# Fitting a minibinder to an HxlR family transcriptional regulator

The surface covered by the binder, on a bacterial transcriptional regulator of the HxlR family, ran from a helix end and its adjoining loop across neighbouring strands to another helix. It mixed hydrophobic side chains with charged groups and exposed backbone. An 88-residue minibinder met it with its third and fourth helices.

Target sequence: MRRSSFSEMNCSIAQSLEVIGEWWTPLILRDALMGVTRFEQFQSRLGIARNVLSARLQTLVQHGILEEVQYSERPPRSEYVLTQKGRDLWPVLTMLRQWGDRWLAPEGAPVEIVHASCGHVAHAELTCSDCGGRLRGRDLELRHGPGAPDGGIVPERVDSGRARA

Starting binder: GLAELIKRREELFAFYRENGVPVPSPEETRRGVEAARAMANDGVEISLNFAAINIWEDNGLSQEKYRQLVVLVRHVIDALLEDKAELQ

Co-folded model of the target and the binder:
């Protein structure tokens, strides 16, 4: 059976997929973060069908990622602009681009981002906000956070093997 | 035309002053208009909207203030592109 929604799954990645998991949506957000705001601009840049674009923009507005701002009343004309919640997706798209550049661009990155402060081609890295150390999988451990249910999400290791072994 | 561009630009600059955003110098403004005249129209629009996003972030504007900025920038874009078309 096809899952229709992740809204009841207590997993932040699953919840994010409700917002950005449709395949046009990251491309719409890429363009919005660049400064695209008008329906016709999104459509022409992406080649997306009008009804599909309309539905995706409505979903992004419903989730508070974009908002529709009217700039003319006669005729009524609007733009789709980022919210703070939407603007905060910038690092997610950056890491997605870097992964794609590495594994899916055999002739090199189609687009480079230059860090204006130092003049080098930018490569974003994940670091710990407390100590500055690079985050690597071998240095990460999972535990329940404040949002975990009382029974937990990660299987518990409640085992008195001495008594049962 | 030019008169409309000057009007809309002054409205935007008034918003900058009210919100502690640095106002471009007359020289910077002139260079900006010249650069826009050399660009494709979609490029002008995208560039000015991107500048608005940066102004929002750099000056810590609220979402409500950013919404106001977007409208003011749109009015400048429309006036700039109309003025540009009249020169051709």
């Amino acid at each position: 059976m096809r899952r229709s929604s992740f809204s009841e799954m207590n997993c932040s990645i699953a919840q994010s997929l409700e917002v950005i998991g449709e395949w046009w949506t990251p491309l719409i957000l890429r363009d919005a973060l660049m400064g695209v705001t008008r329906f016709e601009q999104f459509q022409s840049r992406l080649g997306i069908a009008r009804n599909v674009l309309s539905a995706r923009l409505q979903t992004l507005v419903q989730h508070g990622i974009l908002e529709e701002v009217q700039y003319s009343e006669r005729p009524p004309r609007s733009e789709y602009v980022l919210t703070q919640k939407g603007r905060d997706l910038w690092p997610v798209l950056t890491m997605l681009r870097q992964w794609g550049d590495r594994w899916l661009a055999p002739e090199g990155a189609p687009v480079e981002i230059v860090h204006a402060s130092c003049g080098h081609v930018a490569h974003a890295e994940l670091t710990c906000s407390d100590c500055g150390g690079r985050l690597r999988g071998r240095d990460l451990e999972l535990r329940h956070g404040p949002g975990a249910p009382d029974g937990g999400i990660v299987p518990e290791r409640v085992d008195s093997g001495r008594a049962r072994a | 035309g030019l008169a409309e561009l000057i009007k809309r630009r002054e409205e935007l600059f008034a918003f900058y002053r009210e919100n502690g955003v640095p106002v471009p110098s007359p020289e910077e403004t002139r260079r900006g208009v010249e650069a826009a005249r050399a660009m494709a129209n979609d490029g002008v629009e995208i560039s000015l909207n991107f500048a608005a996003i940066n102004i929002w972030e750099d000056n810590g504007l609220s979402q409500e203030k950013y919404r106001q900025l977007v409208v003011l920038v749109r009015h400048v874009i429309d006036a700039l592109l109309e003025d540009k078309a009249e020169l051709q």

All structures and binding effects described here were computed, not measured. Each design altered the working design, the best obtained up to that point. Substituted residues always belong to the binder, and their contact partners to the target.

## F50V, E57I and Q63N

Phe50 rested on target Met34 and Glu57 on Arg87, while Gln63 hydrogen-bonded to the backbone of Leu82 and Gln84. These substitutions left the predicted hold looser than in the starting design. Val50 and Ile57 kept their partners, but Asn63 lost the Leu82 bond, perhaps through shorter reach.

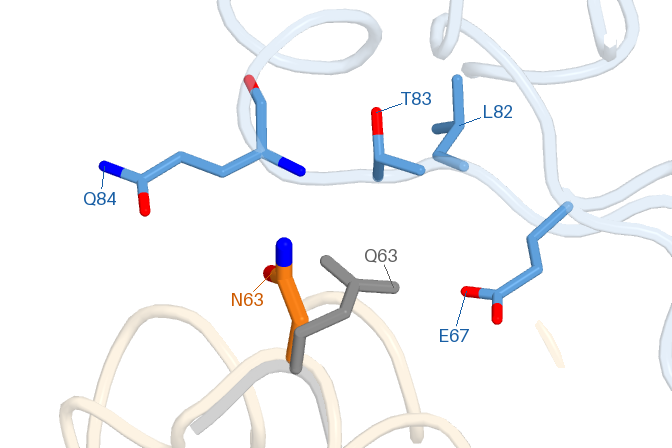
Q63N beside target Leu82, Thr83 and Gln84, with the old side chain gray, the new one orange and target residues blue. In every panel, a dashed line is a polar contact in that particular model; the text goes by what most predictions agree on, which may be fewer bonds.

## E45K, R67F and R74L

Glu45, Arg67 and Arg74 formed salt bridges with target Arg38, Glu67 and Glu79, respectively. The variant was predicted to engage the target far less strongly. It could not be placed reliably, plausibly because these charge pairs were all removed together.

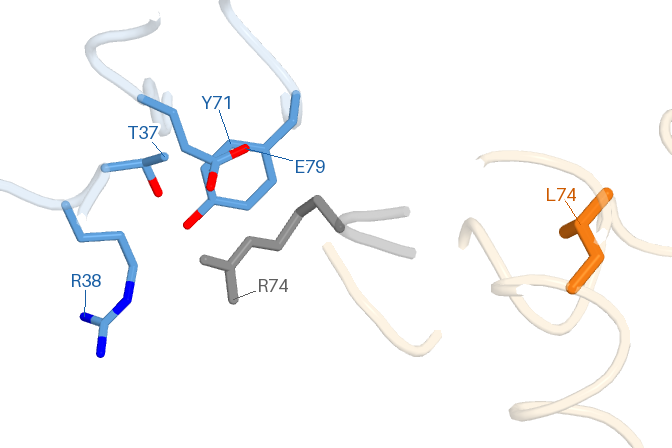
R74L, laid onto the earlier pose, near target Arg38, Tyr71 and Glu79.

## I53P and E57D

Ile53 only grazed the target around Leu33, and Glu57 lay against Arg87. Once both substitutions were in the sequence, predicted affinity was much lower. No dependable pose emerged; proline, lacking a backbone amide hydrogen, may have disrupted the third helix.

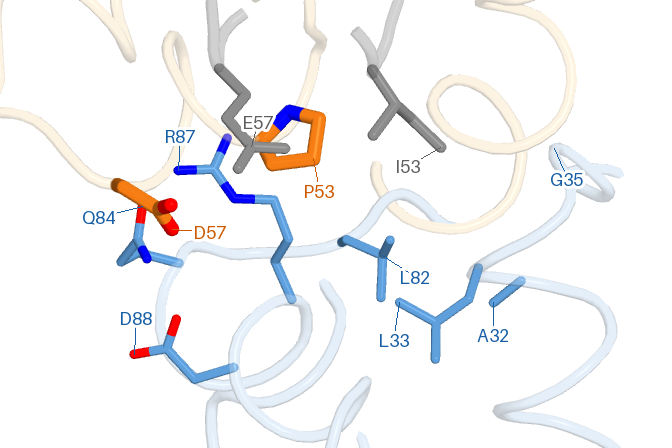
I53P and E57D, laid onto the earlier pose, near target Leu33, Leu82 and Arg87.

## I46F and N49S

Ile46 sat against target Met34 and Val36, and Asn49 hydrogen-bonded to Thr37 and the Gly35 backbone. The pair greatly loosened the modelled hold and left the pose uncertain. Phenylalanine may have crowded this loop, or serine fallen short of it.

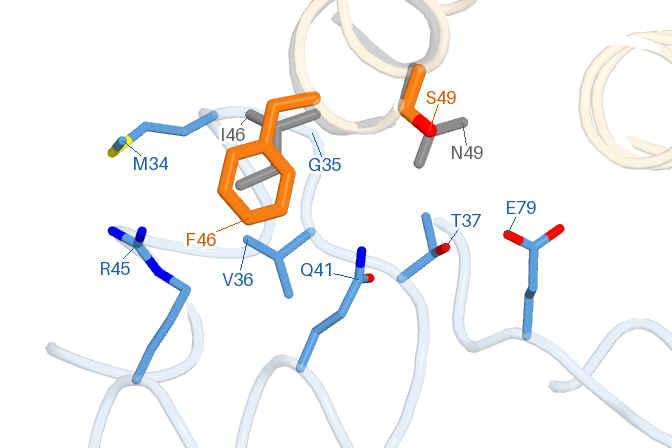
I46F and N49S beside target Met34, Gly35, Val36 and Thr37.

## F50Y and I53M

Phe50 contacted target Met34, whereas Ile53 scarcely reached Leu33 and its neighbours. This variant was predicted to engage the target more strongly and became the working design. Tyr50 stayed on Met34, and Met53 now settled against Leu33. Methionine's longer, flexible chain probably filled the space better, although tyrosine may also have contributed.

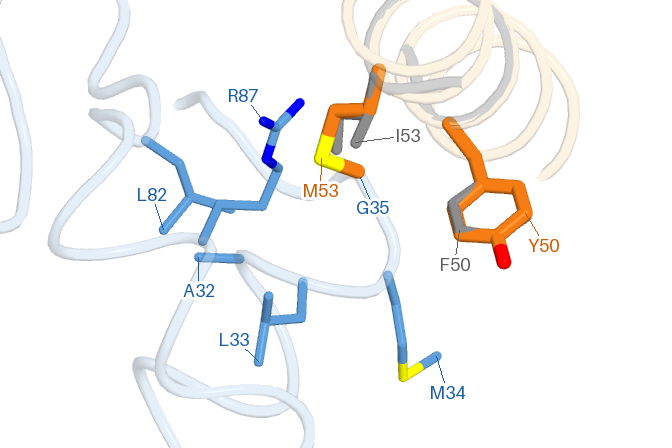
I53M and F50Y beside target Leu33, Met34 and Arg87.

## E45A, R67H and R74E

Glu45 paired with target Arg38, and Arg67 with Glu67; Arg74 bridged to Glu79 but lay near the like-charged Arg38. With these substitutions, computed affinity was lower. Ala45 lost its bridge, His67 hydrogen-bonded to Glu67, and Glu74 paired with Arg38 while facing the negative Glu79. Reversing that charge apparently exchanged one repulsion for another.

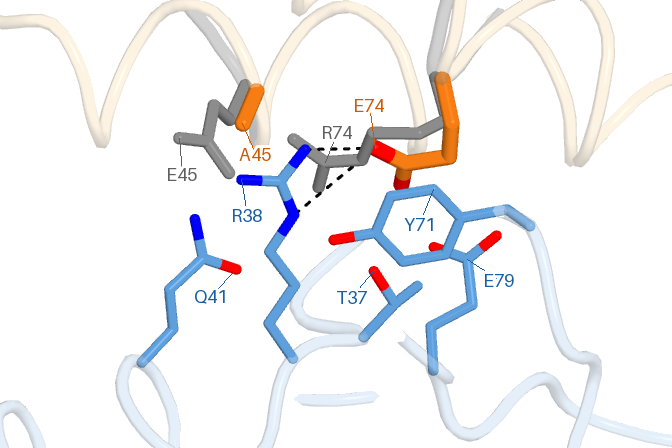
R74E and E45A near target Arg38, Gln41 and Glu79.

## E57L and Y66W

Glu57 now only brushed target Arg87, and Tyr66 leaned on Val81. The substitutions left the predicted hold much looser. Leu57 and Trp66 both made contact with those partners, but binder Met53 lost Leu33, Trp56 lost Arg87 and Gln63 lost its Leu82 bond. The bulkier ring may have shifted the helices.

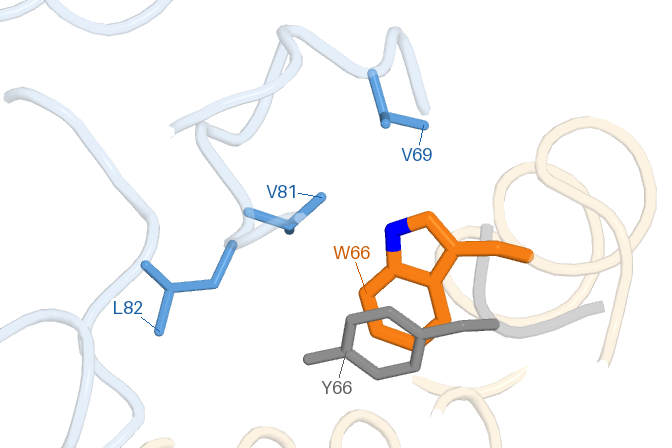
Y66W beside target Val69, Val81 and Leu82.

## A38S, Q68K and V70A

Ala38 and Gln68 had no persistent target partners, while Val70 touched target Val81. The variant engaged the target more strongly in the prediction and became the working design. Ser38 and Lys68 also lacked steady contacts, and Ala70 hardly reached Val81. Binder Arg74 gained a hydrogen bond to Thr37, while Glu45 lost one to Gln41. A smaller residue at 70 may have eased the fit, but the contacts did not settle the cause.

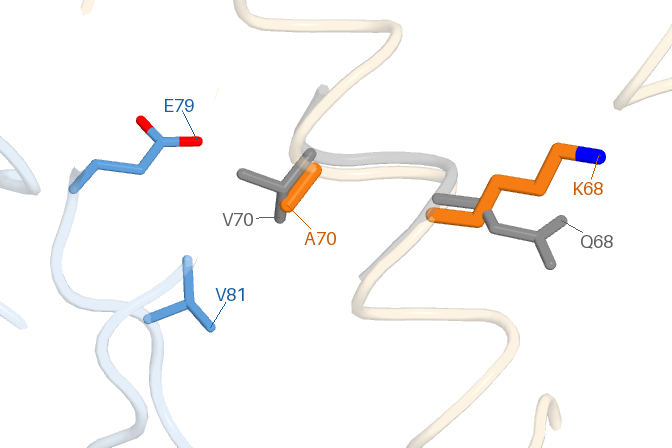
V70A and Q68K, with target Glu79 and Val81.

## A3E, V33I and D83F

Ala3, Val33 and Asp83 made no lasting contact with the target. Once they were replaced, expected affinity was essentially unchanged. The new residues likewise stayed off the interface, and the working design was retained.

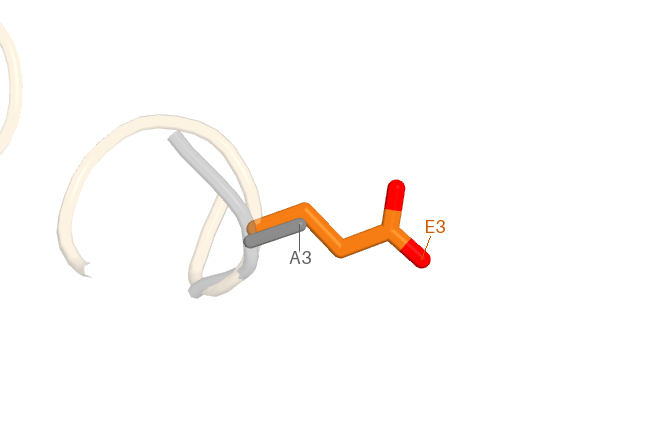
A3E, with no target residue close enough to be drawn.

## Y66I and R74N

Tyr66 lay on target Val81, and Arg74 spanned Thr37, Arg38, Tyr71 and Glu79. These substitutions loosened the computed hold considerably. Ile66 made only glancing contact, and Asn74 hydrogen-bonded to Arg38 and Glu79 without a salt bridge. Binder Asn49 and Gln63 also lost their bonds to target backbone, suggesting a disturbance across both helices.

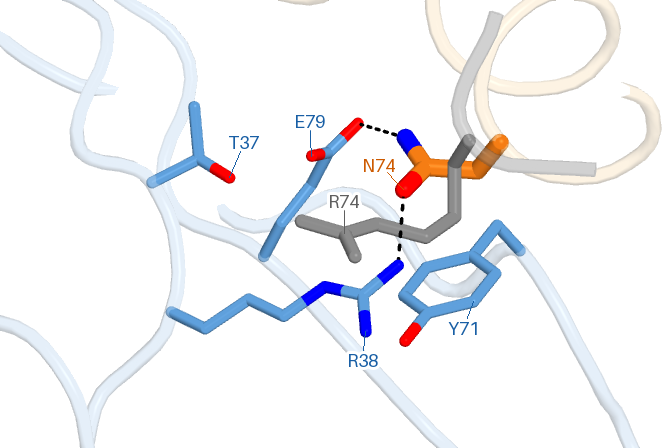
R74N among target Thr37, Arg38, Tyr71 and Glu79.

## E57D, Q63E and A70L

Glu57 by now formed a salt bridge with target Arg87, Gln63 bonded to the Leu82 and Gln84 backbone, and Ala70 skimmed Val81. The variant was predicted to bind far less strongly. Asp57 kept the bridge, but Glu63, whose side chain could not donate a hydrogen bond, lost Leu82. Leu70 reached Val81 while binder Tyr66 lost it, possibly through crowding.

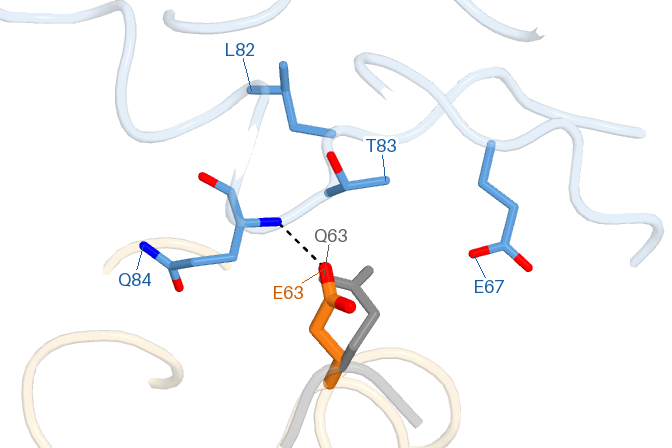
Q63E near target Glu67, Leu82, Thr83 and Gln84.

## M53L, E57I and Y66H

Met53 touched target Leu33 and made a backbone hydrogen bond with Arg87; Glu57 paired with Arg87, and Tyr66 covered Val81. With these substitutions, modelled affinity was much lower. Leu53 and His66 both gained contact with Leu82, but the hydrogen bond and salt bridge to Arg87 disappeared. Those polar losses may have outweighed the added packing.

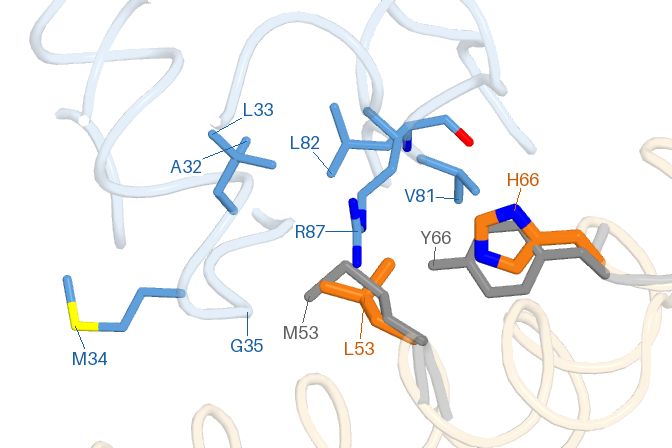
M53L and Y66H near target Leu33, Val81, Leu82 and Arg87.

## W56F, R74Y and H75G

Trp56 lay across target Leu82, Thr83, Gln84 and Arg87; Arg74 paired with Glu79, and His75 bonded to the Tyr71 backbone. The substitutions left the predicted hold far looser, with no trustworthy pose. A smaller ring, a lost charge and a helix-weakening glycine could each have contributed.

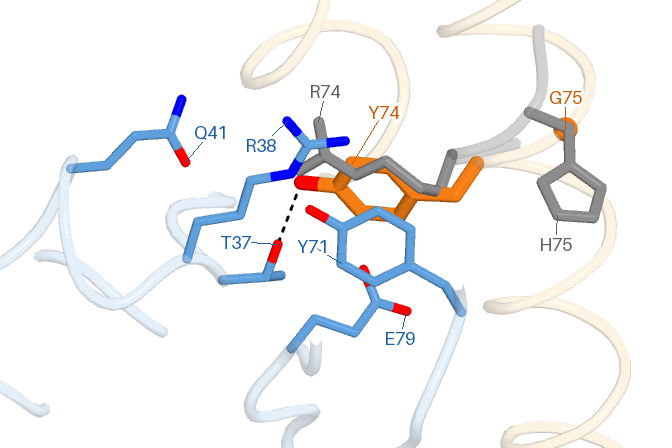
R74Y and H75G near target Arg38, Tyr71 and Glu79.

## E45S, W56Y and D78V

Glu45 bridged to target Arg38, Trp56 covered the stretch from Leu82 to Arg87, and Asp78 grazed Tyr71. Modelled engagement was much weaker, and the binder's placement was uncertain. Serine could not supply the charge, and tyrosine, like phenylalanine, may have been too small to replace tryptophan.

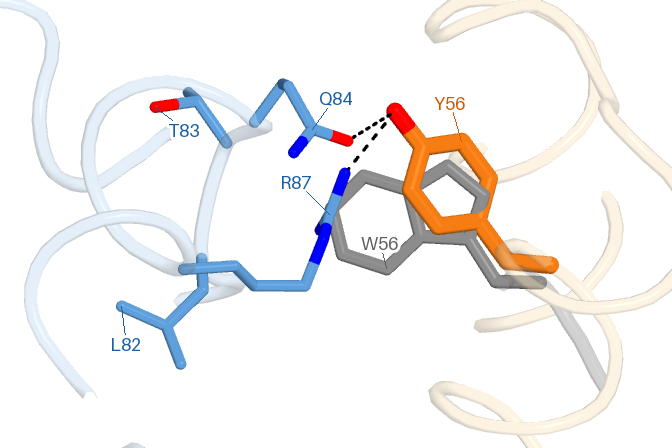
W56Y beside target Leu82, Thr83, Gln84 and Arg87.

## E45D, Y50L and E57R

Glu45 and Glu57 paired with target Arg38 and Arg87, and Tyr50 rested on Met34. Once these substitutions were made, predicted affinity fell sharply. Asp45 kept its bridge and Leu50 its partner, but Arg57 put a positive charge beside Arg87. That repulsion was a likely contributor.

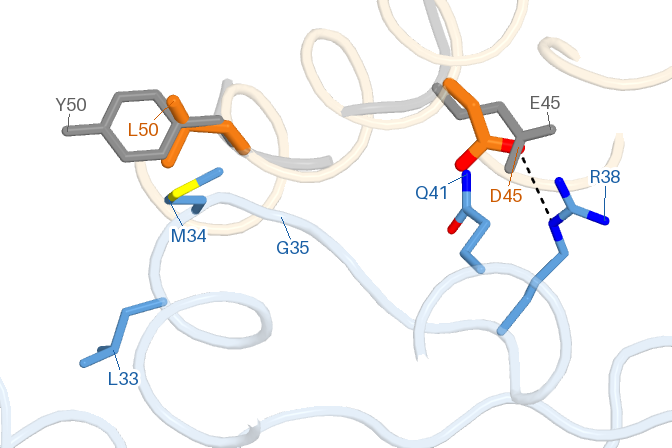
E45D and Y50L near target Met34, Arg38 and Gln41.

## The resulting binder and what the target favors

The best design carried A38S, F50Y, I53M, Q68K and V70A. It was predicted to bind far better than the start, with a confidently modelled interface.

Final binder: GLAELIKRREELFAFYRENGVPVPSPEETRRGVEAARSMANDGVEISLNYAAMNIWEDNGLSQEKYRKLAVLVRHVIDALLEDKAELQ

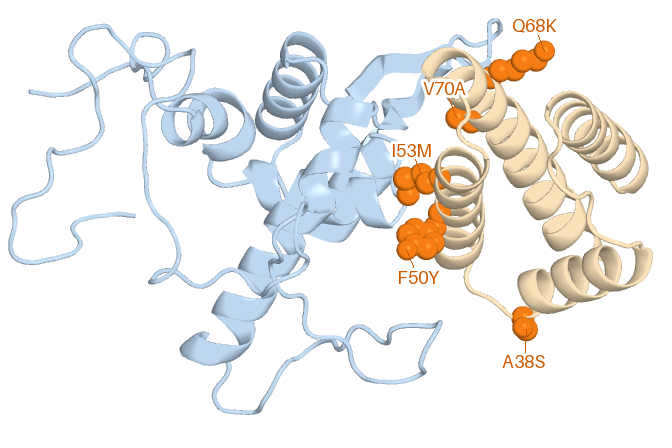
The final complex, with the target pale blue, the binder pale orange and side chains differing from the start as orange spheres.

Because substitutions came in groups, preferences at single positions remained inferences. On the binder's third helix, the predictions favored acidic residues at 42 and 45 facing target Arg38, and glutamate at 57 facing Arg87. They favored isoleucine at 46 and an aromatic ring at 50 against Met34, asparagine at 49 for the Gly35 backbone, methionine at 53 against Leu33, and tryptophan at 56 across Leu82 to Arg87.

On the fourth helix, they favored glutamine at 63 and histidine at 75 for bonding to target backbone, tyrosine at 66 on Val81, and a small residue at 70. Arginines at 67 and 74 complemented target Glu67 and Glu79, and binder Val71 rested on target Tyr71.

The predictions argued against proline within the third helix, positive charge facing Arg87, removing salt bridges, and shortening the side chains that reached target backbone. Extra hydrophobic contact did not appear to compensate for lost polar partners.